Reading a Designed Minibinder Against a Type III Secretion System Chaperone, One Change at a Time

The target is a type III secretion system chaperone from Chlamydiota.

Target sequence: MLKRFFEQLSKEMGLAKPLVSNEEGSYSLFLESDLEISLRENAESGITLFTVVAPLPAGKNEEYMLMLMTANLLGRETGGCALGLDKAGKNVTLTTFLSEELNYKQFHEALESFANYTDSWREETTEFIQGATA

Starting binder, 80 residues: MSSSSSSRAEERRRRREEFARRMSRAISSLRNGEFEDPEEIGEEAGEIFESYEELADDVDEDEQLYSQFRLFLAALMAFQ

Here is the predicted structure of the unmutated complex.
Amino acid sequence: MLKRFFEQLSKEMGLAKPLVSNEEGSYSLFLESDLEISLRENAESGITLFTVVAPLPAGKNEEYMLMLMTANLLGRETGGCALGLDKAGKNVTLTTFLSEELNYKQFHEALESFANYTDSWREETTEFIQGATA
Amino acid sequence: MSSSSSSRAEERRRRREEFARRMSRAISSLRNGEFEDPEEIGEEAGEIFESYEELADDVDEDEQLYSQFRLFLAALMAFQ
């Protein structure tokens, strides 16, 4: 599934860097400057998308983390994306699940939405940092 | 008509949403002073962790759940 989608995607989106195959069923897409999206084919079905949004703001960030968790509650209206932290607890991440029943158009739209959410949360993080230091 | 054609995927999604909801409610309660002391917070975190372990045993998408749980733990620590 992903291999055929990637062939078509490479032709249409003009990837910033070539698609990188990491491990079995795992790939990295490089979109725009500094945006890397990891895709993993799940063992049972579907695909998980993952990306780093931004470093977790330093200092008093409890309200920021509450904002992220509140956004996770809005769930379905955010396209099913989940905000989280990476293994080291240093970076804010975005993750979502895509059904393998998607056609290419739906896959492309989901990728665009995922990228847009990532950009939105990068802006939100920047605004939080600016407000906290201002 | 009541039968779901993709019921396994829908059930997994529902369980993830419930897990996220429980974590967010716990942090909101902490922020609003609805826990009387840190011991109650620890008990709630323990119950959420047990729920996470059950999901993790059954879910290929451990990264999505685990990343959310790490956020919850960080938030718990920050609000204490």
């Amino acid at each position: 599934m992903l291999k055929r989608f990637f062939e078509q995607l490479s032709k249409e989106m003009g990837l910033a860097k070539p698609l990188v195959s990491n491990e079995e069923g795992s790939y990295s897409l490089f979109l725009e400057s500094d945006l890397e999206i990891s895709l993993r084919e799940n063992a049972e079905s579907g695909i998980t998308l993952f990306t780093v949004v931004a470093p977790l703001p330093a200092g008093k960030n409890e309200e920021y983390m509450l904002m992220l968790m509140t956004a996770n509650l809005l769930g379905r209206e955010t396209g099913g994306c989940a905000l989280g932290l990476d293994k080291a607890g240093k970076n804010v991440t975005l993750t979502t699940f895509l059904s393998e029943e998607l056609n290419y158009k739906q896959f492309h739209e989901a990728l665009e939405s995922f990228a847009n959410y990532t950009d939105s949360w990068r802006e939100e993080t920047t605004e939080f940092i600016q407000g906290a230091t201002a | 008509m009541s039968s779901s054609s993709s019921s396994r995927a829908e059930e997994r999604r529902r369980r993830r949403e419930e897990f996220a909801r429980r974590m967010s409610r716990a942090i909101s309660s902490l922020r609003n002073g609805e826990f009387e002391d840190p011991e109650e917070i620890g008990e709630e975190a323990g119950e959420i962790f047990e729920s996470y372990e059950e999901l993790a045993d059954d879910v290929d998408e451990d990264e999505q759940l685990y990343s959310q749980f790490r956020l919850f733990l960080a938030a718990l620590m920050a609000f204490q």

Every structure here is a computed model, and whether a change helps or hurts binding is likewise a computer prediction that no experiment has tested.

1. What happens when three helix 1 positions of the starting binder change together, as R21V + S28L + R31I? This candidate comes out ahead in the prediction and becomes the current lead, carrying Val21, Leu28 and Ile31. Arg31 had formed a salt bridge with the target's Glu63 while lying against its Leu66; Ile31 gives up the salt bridge but keeps the Leu66 contact. Val21 still rests on target Leu73, as Arg21 did, and Leu28 grazes Leu66, Thr70 and Leu73 where Ser28 grazed only Leu66. A likely reason is that nonpolar side chains at 28 and 31 suit this greasy patch, though the three changes were not separated.

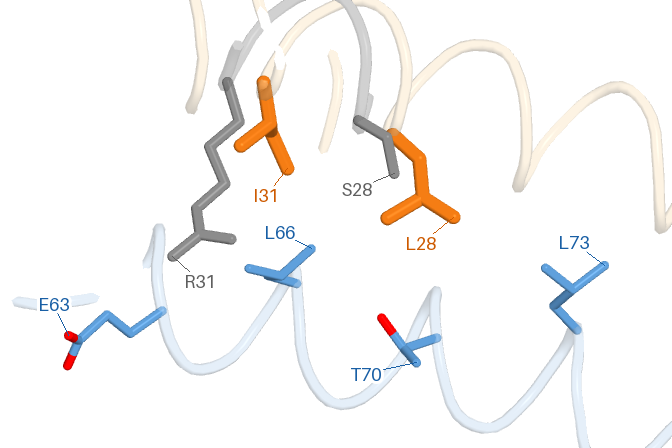
Close-up of R31I and S28L near the target's Glu63, Leu66, Thr70 and Leu73, with old side chains gray, new ones orange and target residues blue. The close-ups each come from a single predicted structure, whose polar contacts are dashed; the text counts only contacts that most of the models share.

2. Can the lead accept R13V on helix 1 and R70S + F79Y on helix 3? The candidate is expected to be a much weaker binder, so the lead stands. Arg70 had hydrogen-bonded to the backbone of the target's Leu85 and Asp86 and lain along Leu85, Asp86 and Lys87; Ser70 touches only Leu85. Val13 loses Arg13's contact with target Phe97, while Tyr79 keeps Phe79's place against Glu62 and adds a hydrogen bond to its backbone. Serine is probably too short to replace arginine's reach, but the loss belongs to the whole trio.

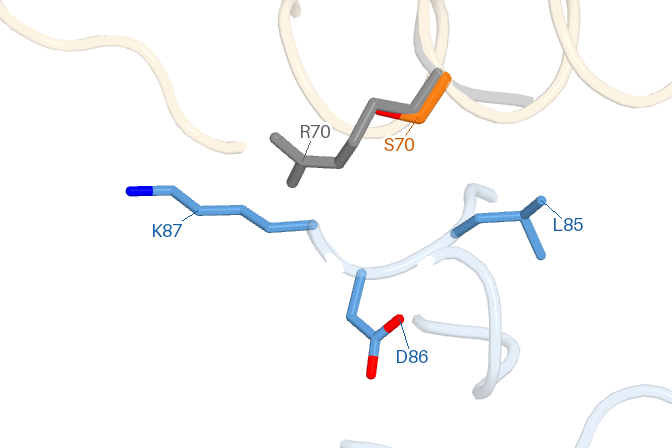
Close-up of R70S beside the target's Leu85, Asp86 and Lys87.

3. How does the lead respond to I27G on helix 1 with S67G + F79Y on helix 3? Predicted affinity falls sharply, and none of the three is kept. Ile27 had sat against the target's Met69, which Gly27 only grazes. Gly67 keeps the backbone-to-backbone hydrogen bond with target Leu85 but loses Ser67's contact with Gly84. Tyr79 moves from Glu62 to Leu66, and Ser24's hydrogen bond to the backbone of Met69 disappears. Glycine has no side chain to fill the space left behind, which may explain part of the drop.

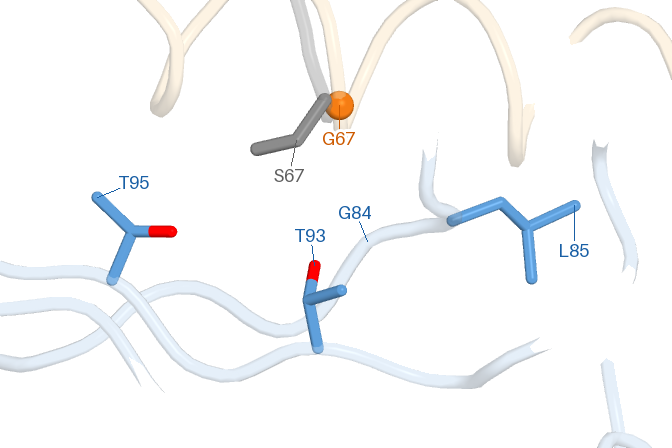
Close-up of S67G with the target's Gly84, Leu85, Thr93 and Thr95.

4. Would larger nonpolar residues serve on helix 1, in the form of A20L + S24V? This candidate is predicted to stabilize the complex, and it becomes the lead with Leu20 and Val24 added. Ala20 had touched the target's Arg76; Leu20 instead rests on Leu73. Ser24 had hydrogen-bonded to the backbone of Met69 and touched Met69 and Leu73; Val24 gives up the hydrogen bond and keeps Met69. The model also loses the salt bridge from Arg12 to target Glu44, yet the prediction still improves. Perhaps nonpolar contact with Leu73 and Met69 is worth more here than those polar links.

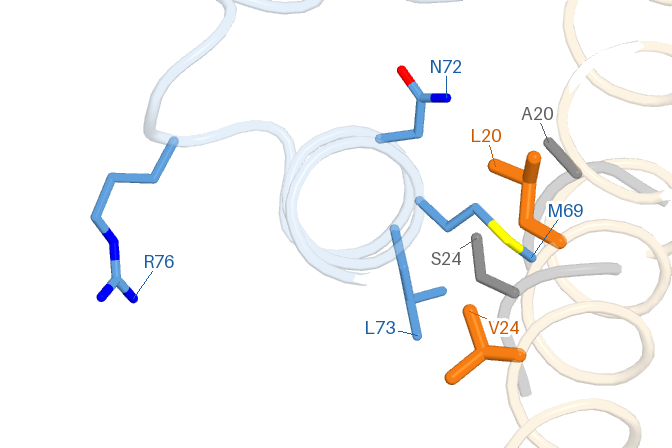
Close-up of S24V and A20L near the target's Met69, Asn72, Leu73 and Arg76.

5. What if I31M on helix 1 is joined by L71R + A78Y on helix 3? The candidate falls far behind in the prediction, and the lead is unchanged. Its binding position cannot be modelled with confidence, so only the old contacts can be read. Leu71 had nestled among the target's Met65, Leu68, Met69, Gly84 and Leu85, Ala78 had touched Glu62, and Ile31 had grazed Leu66. A charged arginine is plausibly a poor guest in such a nonpolar pocket, although the other two changes may share the blame.

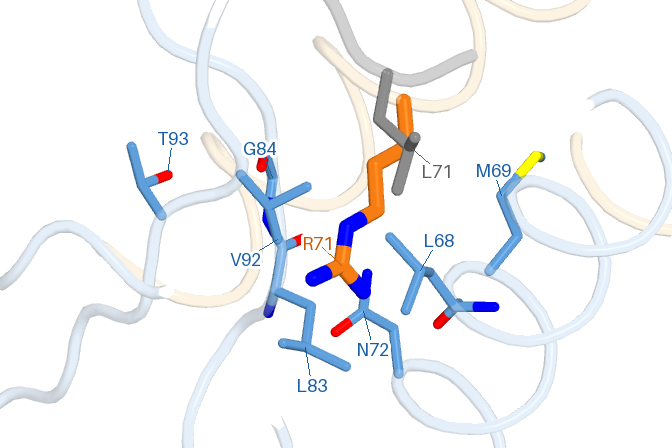
Close-up of L71R, laid onto the earlier design's pose, with the target's Leu68, Met69, Asn72, Leu83, Gly84, Val92 and Thr93.

6. Asp60, in a binder loop, lies close to the target's Glu44, which has the same charge. Does reversing that charge help, in D60R + A78S? This candidate is expected to be a weaker binder, and Asp60 and Ala78 remain. Asp60 had touched target Asn42 and Glu44 and hydrogen-bonded to Glu44's backbone; Arg60 makes no lasting contact. Ser78 gains hydrogen bonds to Asn61 and Glu62, but the whole binder shifts, and Leu20, Gln64 and Ser67 lose contacts with Leu73, Thr95 and Gly84 respectively. The new hydrogen bonds apparently do not repay those losses.

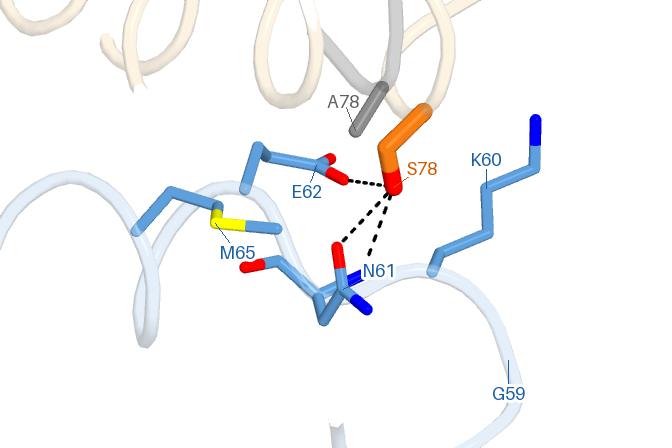
Close-up of A78S around the target's Gly59, Lys60, Asn61, Glu62 and Met65.

7. What if position 60 becomes neutral instead, and its near neighbor on helix 3 turns nonpolar, as D60Q + E63M? Predicted affinity falls again, and the lead holds. Gln60, like Arg60 before it, loses the contacts with target Asn42 and Glu44. Met63 gains contact with Thr95, Thr96 and Phe97, where Glu63 had nothing lasting. Yet the binder shifts once more: Gln64 leaves Ala82 and Thr95, and Ser67 leaves Gly84. One reading is that methionine's new nonpolar contacts come at the expense of its neighbors' contacts.

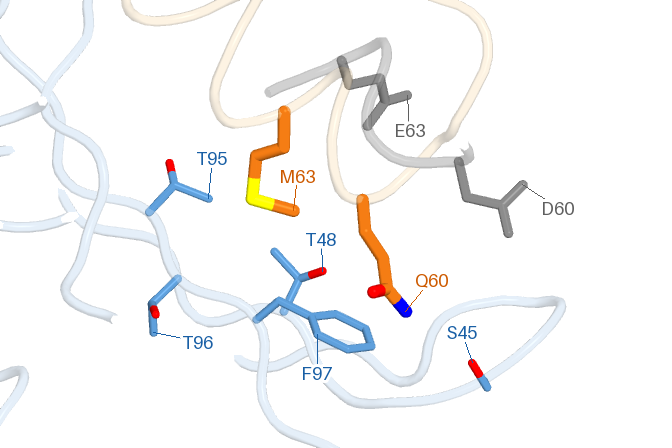
Close-up of E63M and D60Q, with the old binder laid onto the new pose, near the target's Ser45, Thr48, Thr95, Thr96 and Phe97.

8. Is there room for more bulk in V24I on helix 1 and L71W on helix 3? The candidate is predicted to destabilize the complex badly, so Val24 and Leu71 stay. No reliable binding position emerges for it. In the lead, Val24 rests on the target's Met69, and Leu71 touches Met65, Leu68, Met69, Gly84 and Leu85. Tryptophan is much larger than leucine and may simply not fit among them; what the extra carbon of Ile24 does cannot be told apart.

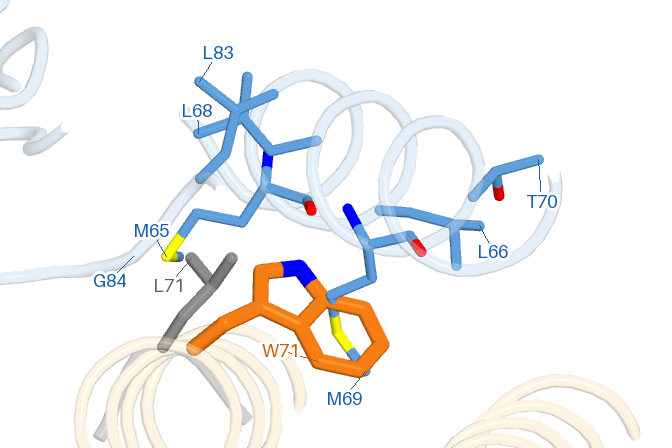
Close-up of L71W, laid onto the earlier design's pose, with the target's Met65, Leu66, Leu68, Met69, Thr70, Leu83 and Gly84.

9. And if position 71 shrinks, while others grow, in E61I + L71A + A74R + A75M? This one, too, comes out far behind in the prediction, and nothing is carried forward. Again the model gives no trustworthy placement. The lead's Glu61, in the loop, touches target Phe97; Ala74 grazes Met65 and Leu85; Ala75 rests on Met65. Alanine is probably too small to fill the space Leu71 occupies, but with four changes at once that remains one suspect among several.

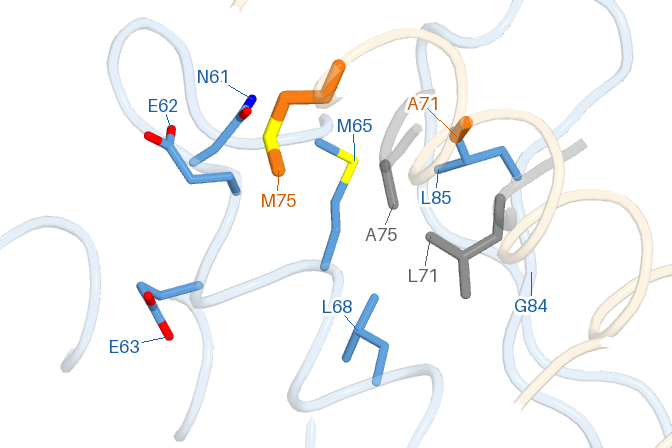
Close-up of L71A and A75M, laid onto the earlier design's pose, with the target's Asn61, Glu62, Glu63, Met65, Leu68, Gly84 and Leu85.

10. Can helix 3 be recast with S67N + R70W + A74Y + A75G? The candidate is expected to be a far weaker binder, and the lead keeps all four original residues. Its placement is too uncertain to read. What is at stake is clearer: Ser67 touches target Gly84 and shares a backbone-to-backbone hydrogen bond with Leu85, while Arg70 lies on Leu85 and hydrogen-bonds to the backbone of Lys87. Tryptophan brings bulk but not arginine's charge or its capacity for several hydrogen bonds, a possible contributor to the drop.

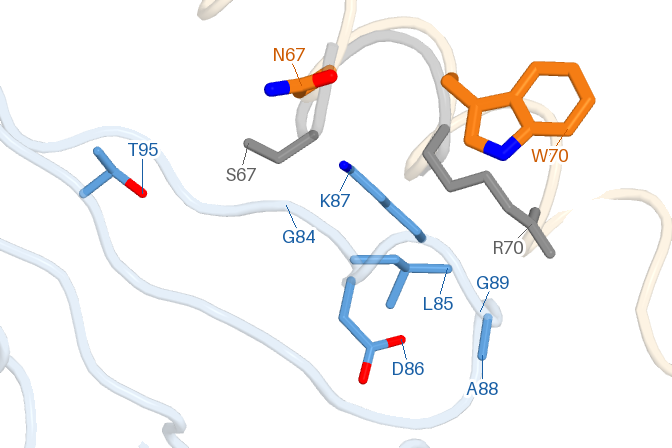
Close-up of R70W and S67N, laid onto the earlier design's pose, near the target's Gly84, Leu85, Asp86, Lys87, Ala88, Gly89 and Thr95.

11. What does helix 3 make of Y66L + R70S + A78L? Predicted affinity drops steeply, leaving the lead in place. The new contacts cannot be trusted, but in the lead Tyr66 touches the target's Lys87, Arg70 holds Leu85 and the backbone of Lys87, and Ala78 rests on Glu62. Serine's short side chain again seems a weak substitute for arginine, though the trio does not show how much each member costs.

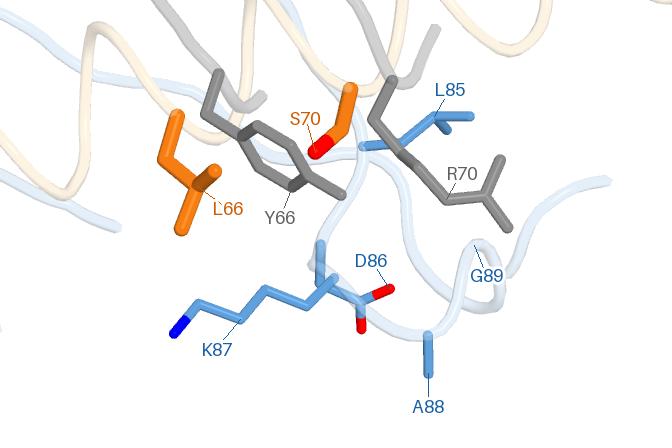
Close-up of R70S and Y66L near the target's Leu85, Asp86, Lys87, Ala88 and Gly89.

12. How does the lead fare with V21E + L28I on helix 1, D58E on helix 2 and Y66H on helix 3? The candidate is predicted to be a stronger binder and takes over as the lead, with Glu21, Ile28, Glu58 and His66. Ile28 now rests on the target's Leu66, which Leu28 only grazed. Glu21 keeps Val21's contact with Leu73, position 58 touches nothing before or after, and His66 gives up Tyr66's contact with Lys87. The firmer nonpolar contact at 28 may help, but the four changes arrive together.

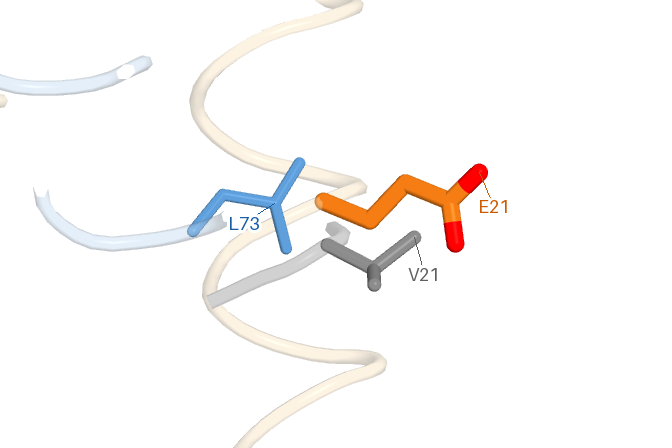
Close-up of V21E beside the target's Leu73.

13. Could an aromatic ring stand in for arginine, in R70Y + A75V on helix 3? The candidate comes out behind in the prediction, and Arg70 and Ala75 are retained. Tyr70 still lies along the target's Leu85, Asp86 and Lys87, but Arg70's hydrogen bonds to the backbone of Leu85 and Asp86 are gone. Val75 adds Met69 to Ala75's contact with Met65, while Leu20 slips from Leu73 to Asn72 and Ile27 loses Leu66. Contact without those hydrogen bonds may not be enough at position 70.

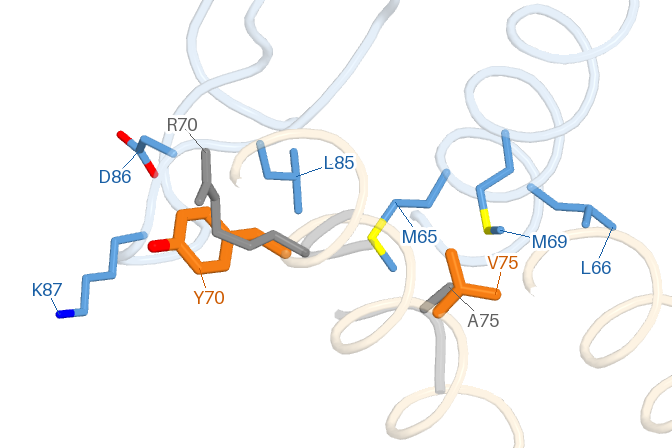
Close-up of R70Y and A75V near the target's Met65, Leu66, Met69, Leu85, Asp86 and Lys87.

14. What follows from S5P + F19S on helix 1 and Q64I on helix 3? The complex is predicted to be strongly destabilized, and the lead remains. Gln64 had touched the target's Ala82, Thr95 and Thr96; Ile64 keeps only Thr95. Positions 5 and 19 touch no target residue before or after. The interface contacts alone do not account for so large a drop; losing a big nonpolar residue at 19 may disturb the binder's own fold.

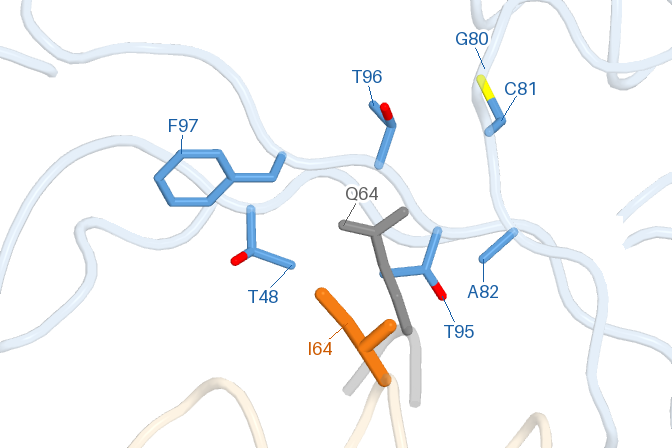
Close-up of Q64I near the target's Thr48, Gly80, Cys81, Ala82, Thr95, Thr96 and Phe97.

15. Does the lead tolerate M23F on helix 1 with E63D on helix 3? It is expected to become a much weaker binder, so both changes are dropped. Glu63 had touched the target's Thr95, and Asp63, which keeps the charge on a shorter side chain, does not reach it. The binder's Asp62 gains a salt bridge with target Arg40, but Leu20 and Glu21 lose Leu73 and Val24 loses Met69. Phe23 grazes Met69 just as Met23 did. Asp63's shorter reach may matter, yet it hardly explains the losses on helix 1.

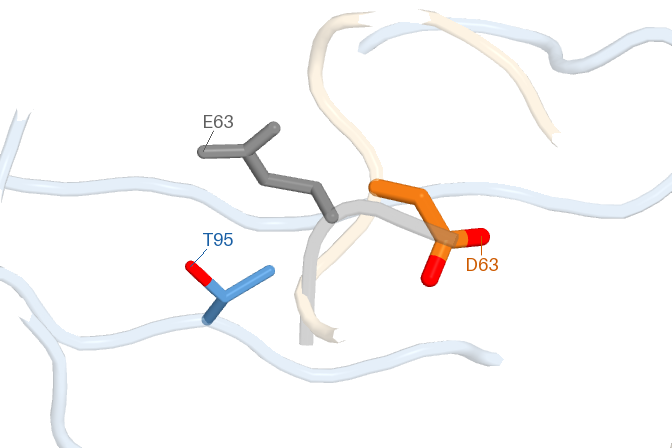
Close-up of E63D beside the target's Thr95.

16. What if helix 1 takes E17F + F19S? Predicted affinity falls by a wide margin, and the lead survives. In it, Glu17 only grazes the target's Leu73 and Phe19 touches nothing on the target. The candidate's own placement is not dependable, so the contacts offer no explanation for the size of the loss.

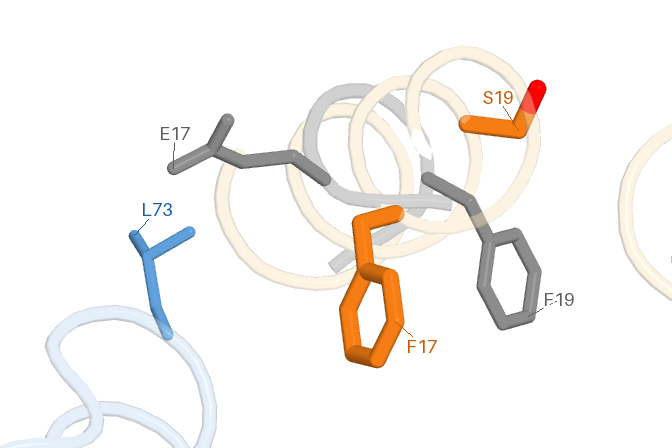
Close-up of E17F and F19S, laid onto the earlier design's pose, with the target's Leu73.

17. Does tyrosine at 70 fare differently beside a new partner, in M23R + R70Y? The candidate lands far behind in the prediction, and neither change is kept. As before, Tyr70 touches the target's Leu85, Asp86 and Lys87 without Arg70's backbone hydrogen bonds. Arg23 loses Met23's light touch on Met69, and Leu20, Glu21 and Val24 lose their contacts with Leu73 and Met69. Gln64 gains hydrogen bonds to Thr95, evidently too little to compensate. A charged residue at 23 may sit badly beside nonpolar Met69.

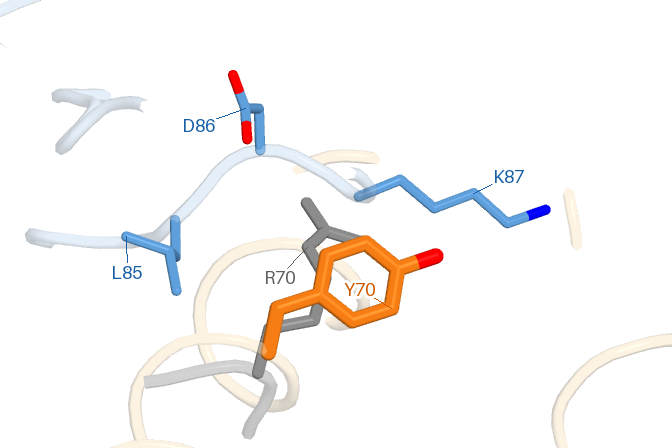
Close-up of R70Y near the target's Leu85, Asp86 and Lys87.

The best design is therefore the candidate from paragraph 12, predicted to bind far more strongly than the starting binder. It differs by A20L + R21E + S24V + S28I + R31I + D58E + Y66H.

Final binder: MSSSSSSRAEERRRRREEFLERMVRAIISLINGEFEDPEEIGEEAGEIFESYEELADEVDEDEQLHSQFRLFLAALMAFQ

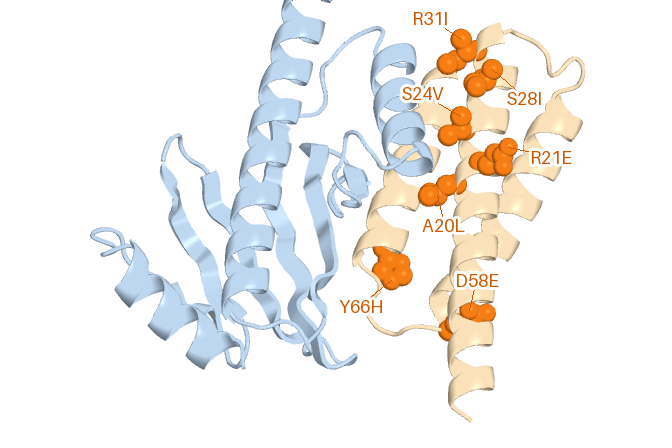
The whole final complex, with the target pale blue, the binder pale orange and the side chains that differ from the start shown as orange spheres.

What does this target want from a binder? The predictions favor two helices working together. On helix 1, nonpolar side chains at 20, 24, 27 and 28 suit the target's Leu66, Met69 and Leu73, and isoleucine at 31 belongs to the same favored set. Position 21 is more permissive, since both valine and glutamate appear in improved designs.

On helix 3, leucine at 71 looks central: arginine, tryptophan and alanine all accompany large predicted losses. Arginine at 70 is favored for joining contact with backbone hydrogen bonds around Leu85 to Lys87; serine, tryptophan and tyrosine all fare worse. Small residues suit 67, 75 and 78, but glycine at 67 or 75 appears only in poor candidates. Glutamate at 63 and glutamine at 64 are worth keeping, as is Asp60 in the loop, despite its like-charged neighbor. Position 66 can give up its lysine contact, as histidine shows, and Phe19 deserves protection even though it never touches the target.

The predictions advise against putting charge or excess bulk into the Leu71 pocket, shortening Arg70, or trading settled contacts for a few new polar ones. Every candidate combined several changes, so these are patterns to test one at a time, not proven effects of single residues.